User: The target is the bacterial enamine deaminase RidA.

Target sequence: MPVIKHNPKELFPQYRCYSHAMEIRGDSRMLVISGLNGYLADGKTMPESFEEQAEVIWTHIQTLLRSAGMDLHNLVSVRTYLADPSYDEANVRTRVKVLGTHEPTLTVVCCRLLDPKWKLEVEAVAAT

Starting minibinder sequence: SRSELRGYRILKVKVYKTKDGNYAVYITIERNGKIESYGFVVSKDSGITFDITEEQVIELLDKVL

Predicted complex (target, then binder):
Amino acid sequence: MPVIKHNPKELFPQYRCYSHAMEIRGDSRMLVISGLNGYLADGKTMPESFEEQAEVIWTHIQTLLRSAGMDLHNLVSVRTYLADPSYDEANVRTRVKVLGTHEPTLTVVCCRLLDPKWKLEVEAVAAT
Amino acid sequence: SRSELRGYRILKVKVYKTKDGNYAVYITIERNGKIESYGFVVSKDSGITFDITEEQVIELLDKVL
Repeated sequence: MPVIKHNPKELFPQYRCYSHAMEIRGDSRMLVISGLNGYLADGKTMPESFEEQAEVIWTHIQTLLRSAGMDLHNLVSVRTYLADPSYDEANVRTRVKVLGTHEPTLTVVCCRLLDPKWKLEVEAVAAT
Repeated sequence: SRSELRGYRILKVKVYKTKDGNYAVYITIERNGKIESYGFVVSKDSGITFDITEEQVIELLDKVL
């Protein structure tokens, strides 16, 4: 088993569904996923709402995972860049719906994204 | 249903019109207790529109499942 969760009791319990750390062993395959915005698969059209942009991004992540023979349970790291802190509640709902019981490491921060229509951007790492 | 005979259940279908006038179809299914989602871009000449039918959804999924 090439990926091991580390959630030591010496640390505070996780606030939400995530792992404090995941260890990737040297014989693993890794997939490093570039930051994705909520463009549809045509690469040109973007739905307006946060929820739609997030759902589209998570569909793209699944498509990339499948292309590498992986699935959502192989995610080890997910980094989310929100355009505004008011989006975080919808961000958490979408992520929990998609990931179910899977608990990768997470980062969520706010920042100015390169295009004002982008409500979020997500990058990820998977391993198996 | 026809999807259930293929081993999945269609939970959600969302259709968008793209900037080029084609359609993007985003499908969420439940399969083997897991939620999976799929995205497609199809030609405006394919017969697929905002009024996409269950048969058309199954045909798209057949290409990738």

Advisor: All structures and binding changes here are computed predictions, unconfirmed by measurement.

User: Explain what the binder edit Y16M does to predicted binding.

Advisor: It impairs predicted binding relative to the starting design, which remains the reference, meaning the best design so far. On the binder's first strand, Y16 rests against the target's L40, P47 and E52 and hydrogen-bonds to E52. Methionine keeps only the L40 contact, and binder K12 ends up near the like-charged target K97. The broad ring probably covers this patch better than a flexible chain can.

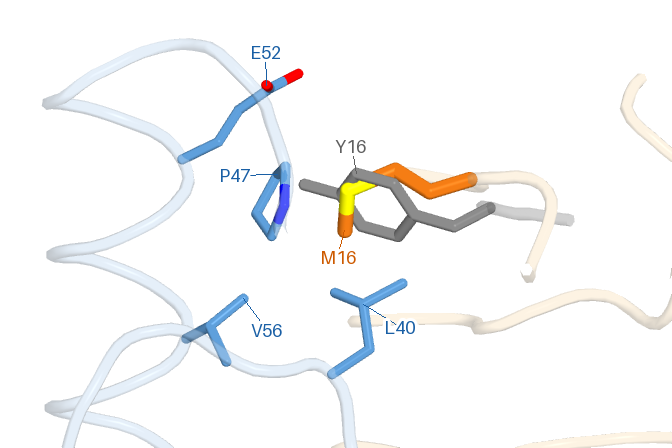
Y16M beside target L40, P47, E52 and V56, with the old side chain gray, the new one orange and target residues blue. Only one of the repeated predictions is pictured each time, with dashes for its possible hydrogen bonds; the text goes by what most predictions agree on, which may be fewer bonds.

User: Does T18Y make the modelled association less stable?

Advisor: Yes, it is predicted to become less stable. T18, on the binder's first strand, touches target D42. Tyrosine adds contacts with target L40 and T45 and a hydrogen bond to the backbone of target A41. However, binder K19 loses its contacts with target K44 and T45, including a backbone hydrogen bond. The larger ring seems to gain its contacts at its neighbor's expense.

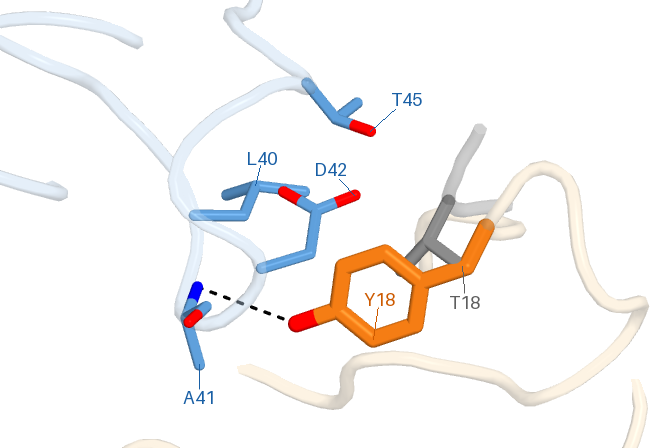
T18Y with target L40, A41, D42 and T45.

User: Would I35V be expected to strengthen the binder's grip?

Advisor: No, predicted binding stays roughly where it was. I35, on the binder's third strand, only grazes target Q62 and L72, and valine still brushes Q62. Trimming so peripheral a side chain appears to cost little.

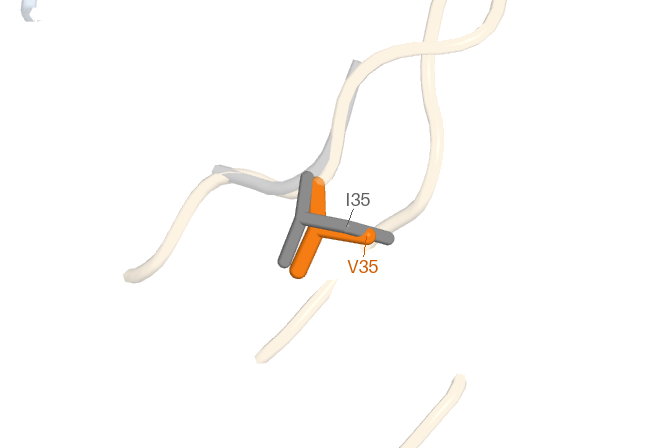
I35V, with no target residue close enough to be drawn.

User: Would swapping the reference for the V41I variant improve our hit?

Advisor: No, it is predicted to be a lateral change. At this position on the binder's third strand, valine and isoleucine both sit against target A41 and D42. Both are branched and hydrophobic, and the extra carbon finds no new partner.

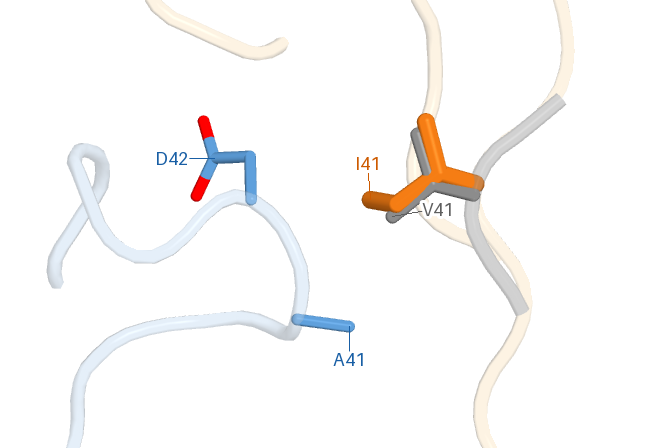
V41I with target A41 and D42.

User: Explain what D20G does to binding in the model.

Advisor: It leaves predicted binding about unchanged. The binder's loop residue D20 forms a salt bridge with target K44, whereas glycine makes no lasting contact. The bridge may be worth little, as is common for charge pairs exposed to water.

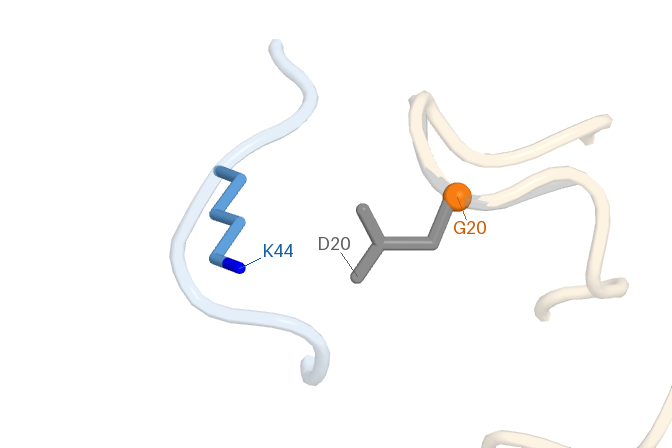
D20G with target K44.

User: Does N22D make the computed association less stable?

Advisor: No, it is predicted to become more stable, and N22D joins the reference. Neither asparagine nor aspartate at this spot on the binder's second strand keeps in contact with the target, so the contacts do not explain the gain.

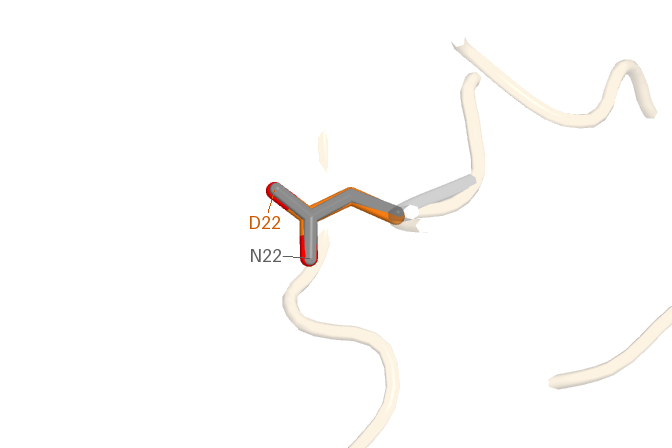
N22D, with no target residue near enough to show.

User: Would G39L strengthen the modelled grip?

Advisor: No, it greatly weakens the predicted grip. G39, on the binder's third strand, makes glancing contact with target T59. With leucine, the binder cannot be placed reliably, so there are no new contacts to interpret. One possibility is that leucine projects too far for the space available.

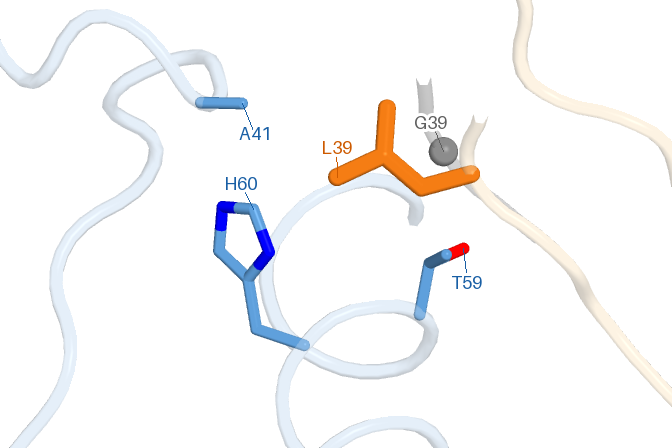
G39L with target A41, T59 and H60.

User: Would swapping the reference for the G39P variant improve our hit?

Advisor: Yes, it is a predicted improvement, and the reference now carries N22D/G39P. Where glycine only skims target T59, proline nestles against both T59 and H60. Binder Y26 also gains a hydrogen bond to target H60, while binder Y16 loses its bond to target E52. Proline's compact ring plausibly fills a space that cannot take leucine, and it may also stiffen the backbone.

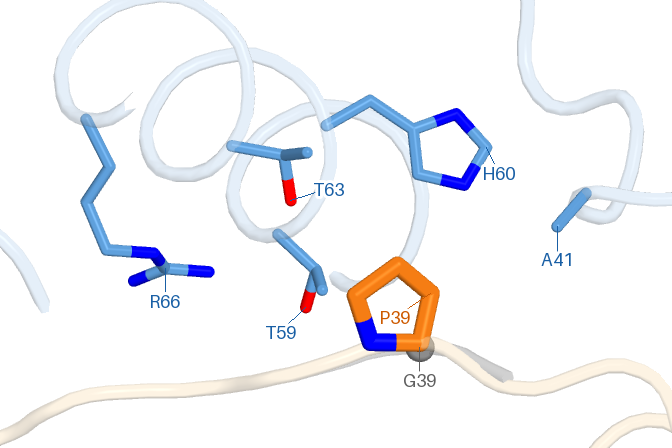
G39P with target A41, T59, H60, T63 and R66.

User: Explain what Y26K is expected to do to binding.

Advisor: It severely impairs predicted binding. From the binder's second strand, Y26 lies against target L40, V56, T59 and H60, and hydrogen-bonds to H60 and the backbone of target A41. The lysine variant has no dependable placement on the target. A flexible, charged chain probably cannot replace a ring that covers nonpolar surface while its hydroxyl serves polar partners.

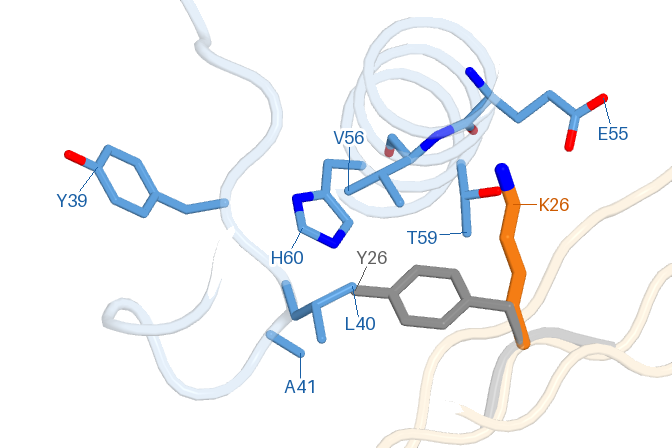
Y26K laid onto the earlier design's pose, with target Y39, L40, A41, E55, V56, T59 and H60.

User: Does Y38F make the modelled association less stable?

Advisor: No, predicted stability is about the same, and the reference keeps tyrosine. Either ring on the binder's third strand leans against target R66, which suggests that the hydroxyl contributes little.

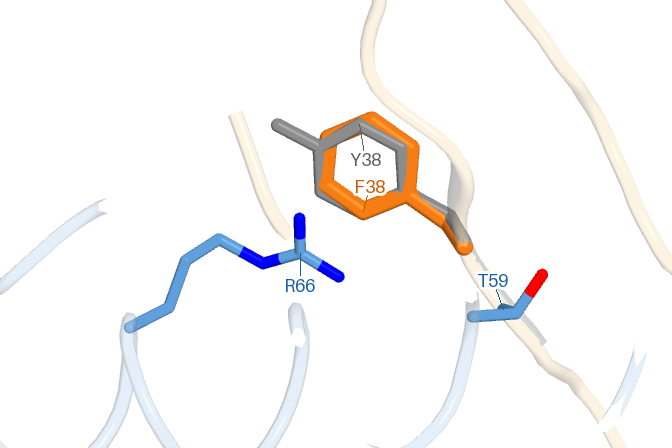
Y38F with target T59 and R66.

User: Would S37E strengthen the predicted grip?

Advisor: No, the computed grip is far weaker. S37, on the binder's third strand, touches target T59 and hydrogen-bonds to T59 and Q62, while its backbone bonds to target Q62 and R66. Glutamate keeps most of this, but trades the side-chain bond to Q62 for simple contact. That small difference hardly explains so large a loss, although the added length and charge may be hard to accommodate so close to the target.

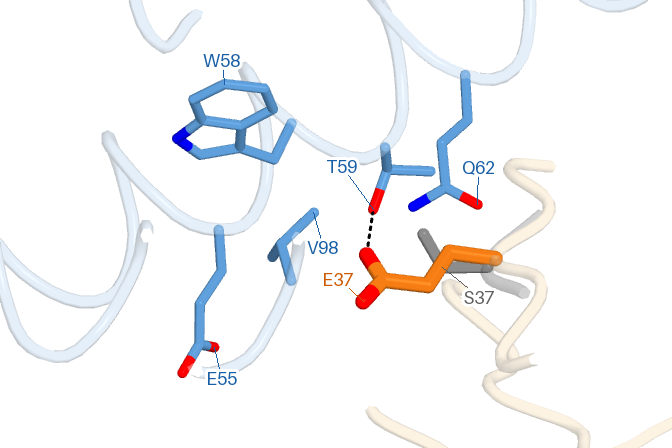
S37E with target E55, W58, T59, Q62 and V98.

User: Would replacing the reference with the E36R variant improve our hit?

Advisor: Yes, an improvement is predicted, and the reference becomes N22D/E36R/G39P. E36, on the binder's third strand, only brushes target Q62 and R66. Arginine forms a salt bridge with target D71 and lies against L72. The gain likely reflects these new contacts, with a long, positive side chain reaching an acidic partner.

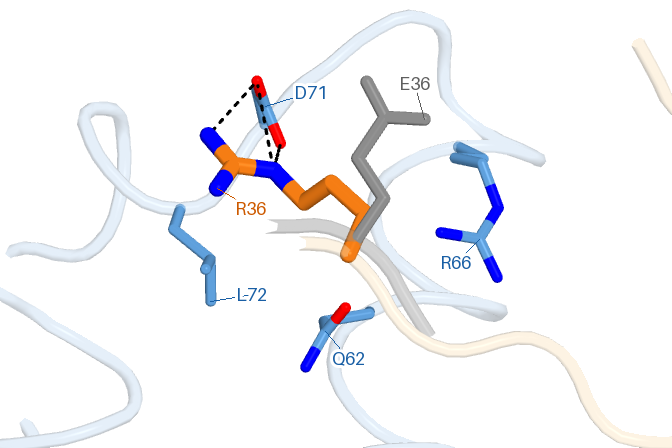
E36R with target Q62, R66, D71 and L72.

User: Explain what R36K does to modelled binding.

Advisor: It impairs predicted binding. Lysine keeps the binder's positive charge but loses the bridge to target D71 and the contact with L72, leaving only a light touch on target Q62. Charge alone seems insufficient, and arginine's longer reach and broad, flat tip probably matter.

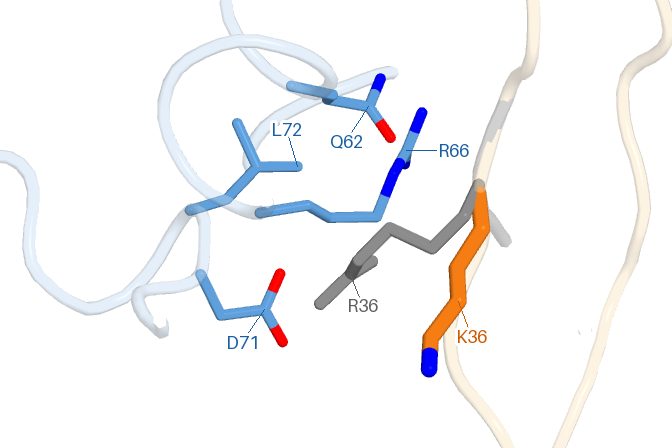
R36K with target Q62, R66, D71 and L72.

User: Does K19Q make the computed association less stable?

Advisor: No, stability is expected to be about the same. In this binder loop, glutamine keeps lysine's contacts with target K44 and T45 and the backbone hydrogen bond to T45. None of these appears to need the charge.

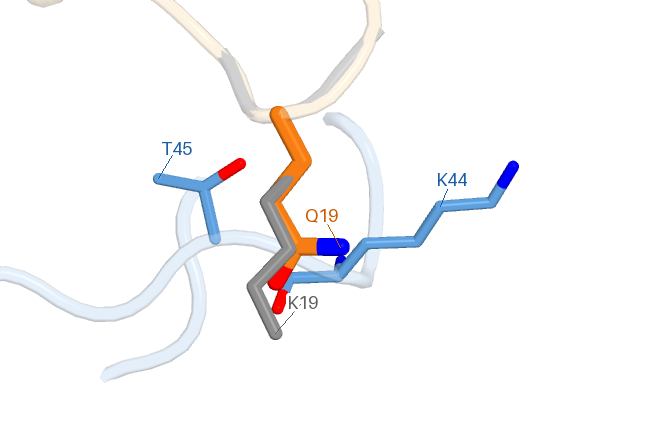
K19Q with target K44 and T45.

User: Would V41A strengthen the binder's grip in the model?

Advisor: No, it sharply weakens the predicted grip. Binder V41 sits against target A41 and D42, whereas alanine scarcely reaches target A41. Binder Y16 regains its contact and hydrogen bond with target E52, but that does not compensate. Since isoleucine is tolerated here, the position seems to need roughly valine's bulk or a little more.

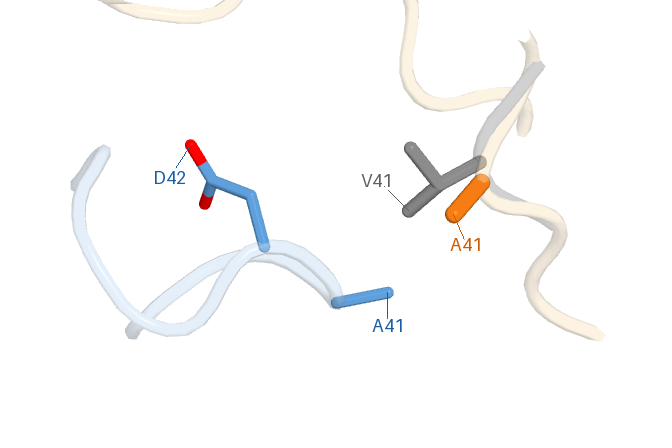
V41A with target A41 and D42.

User: Would adding Y16M to the current reference improve our hit?

Advisor: No, it is a predicted setback. Binder Y16 now contacts target L40 and P47, and methionine again keeps only L40. Binder Y26 also stops resting against target H60. This reference already lacks the hydrogen bond to target E52, so the result suggests that tyrosine's ring is valuable in itself.

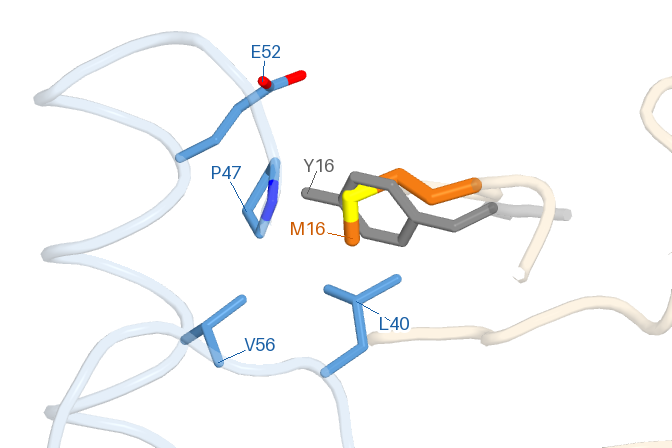
Y16M with target L40, P47, E52 and V56.

User: Which design is best overall?

Advisor: It is N22D/E36R/G39P, which is predicted to bind far better than the starting design and has a confidently modelled interface.

Final sequence: SRSELRGYRILKVKVYKTKDGDYAVYITIERNGKIRSYPFVVSKDSGITFDITEEQVIELLDKVL

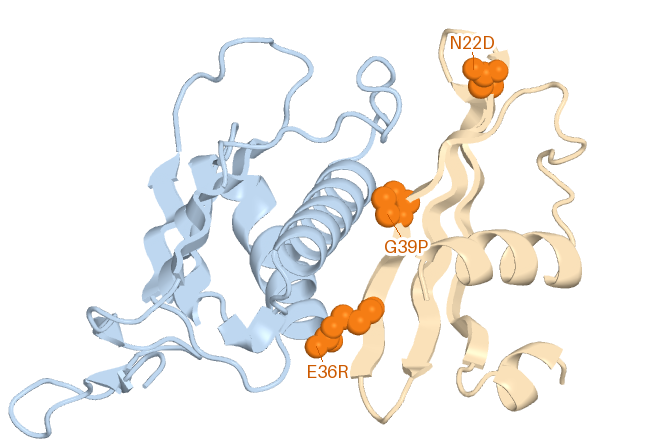
The whole final complex, with the target pale blue, the binder pale orange and side chains that differ from the start as orange spheres.

User: What does this target want from a binder?

Advisor: The predictions favor well-fitted side chains against the target's loop from L40 to P47 and its helical surface around T59 and H60. On the binder, that means tyrosine at 26 for packing and hydrogen bonds, tyrosine at 16 to span target L40 and P47, compact proline at 39, and valine or isoleucine at 41. They also favor a small serine at 37, where the backbone bonds to target Q62 and R66, and arginine at 36 to reach target D71 and L72. The serine's side-chain hydrogen bonds are absent from the final model, so its size may matter more than its hydroxyl. Aspartate at binder position 22 is favored for reasons the contacts do not reveal.

Binder K12, K14 and K34 form modelled salt bridges with target E55, E52 and D71, respectively, but no trial tests their worth. Binder positions 19, 20, 35 and 38 tolerate the edits tried, without gaining from them.

The predictions argue against methionine at 16 or lysine at 26 in place of the rings, tyrosine at 18, glutamate at 37, leucine at 39 and alanine at 41. They also caution against treating lysine as a substitute for arginine at 36.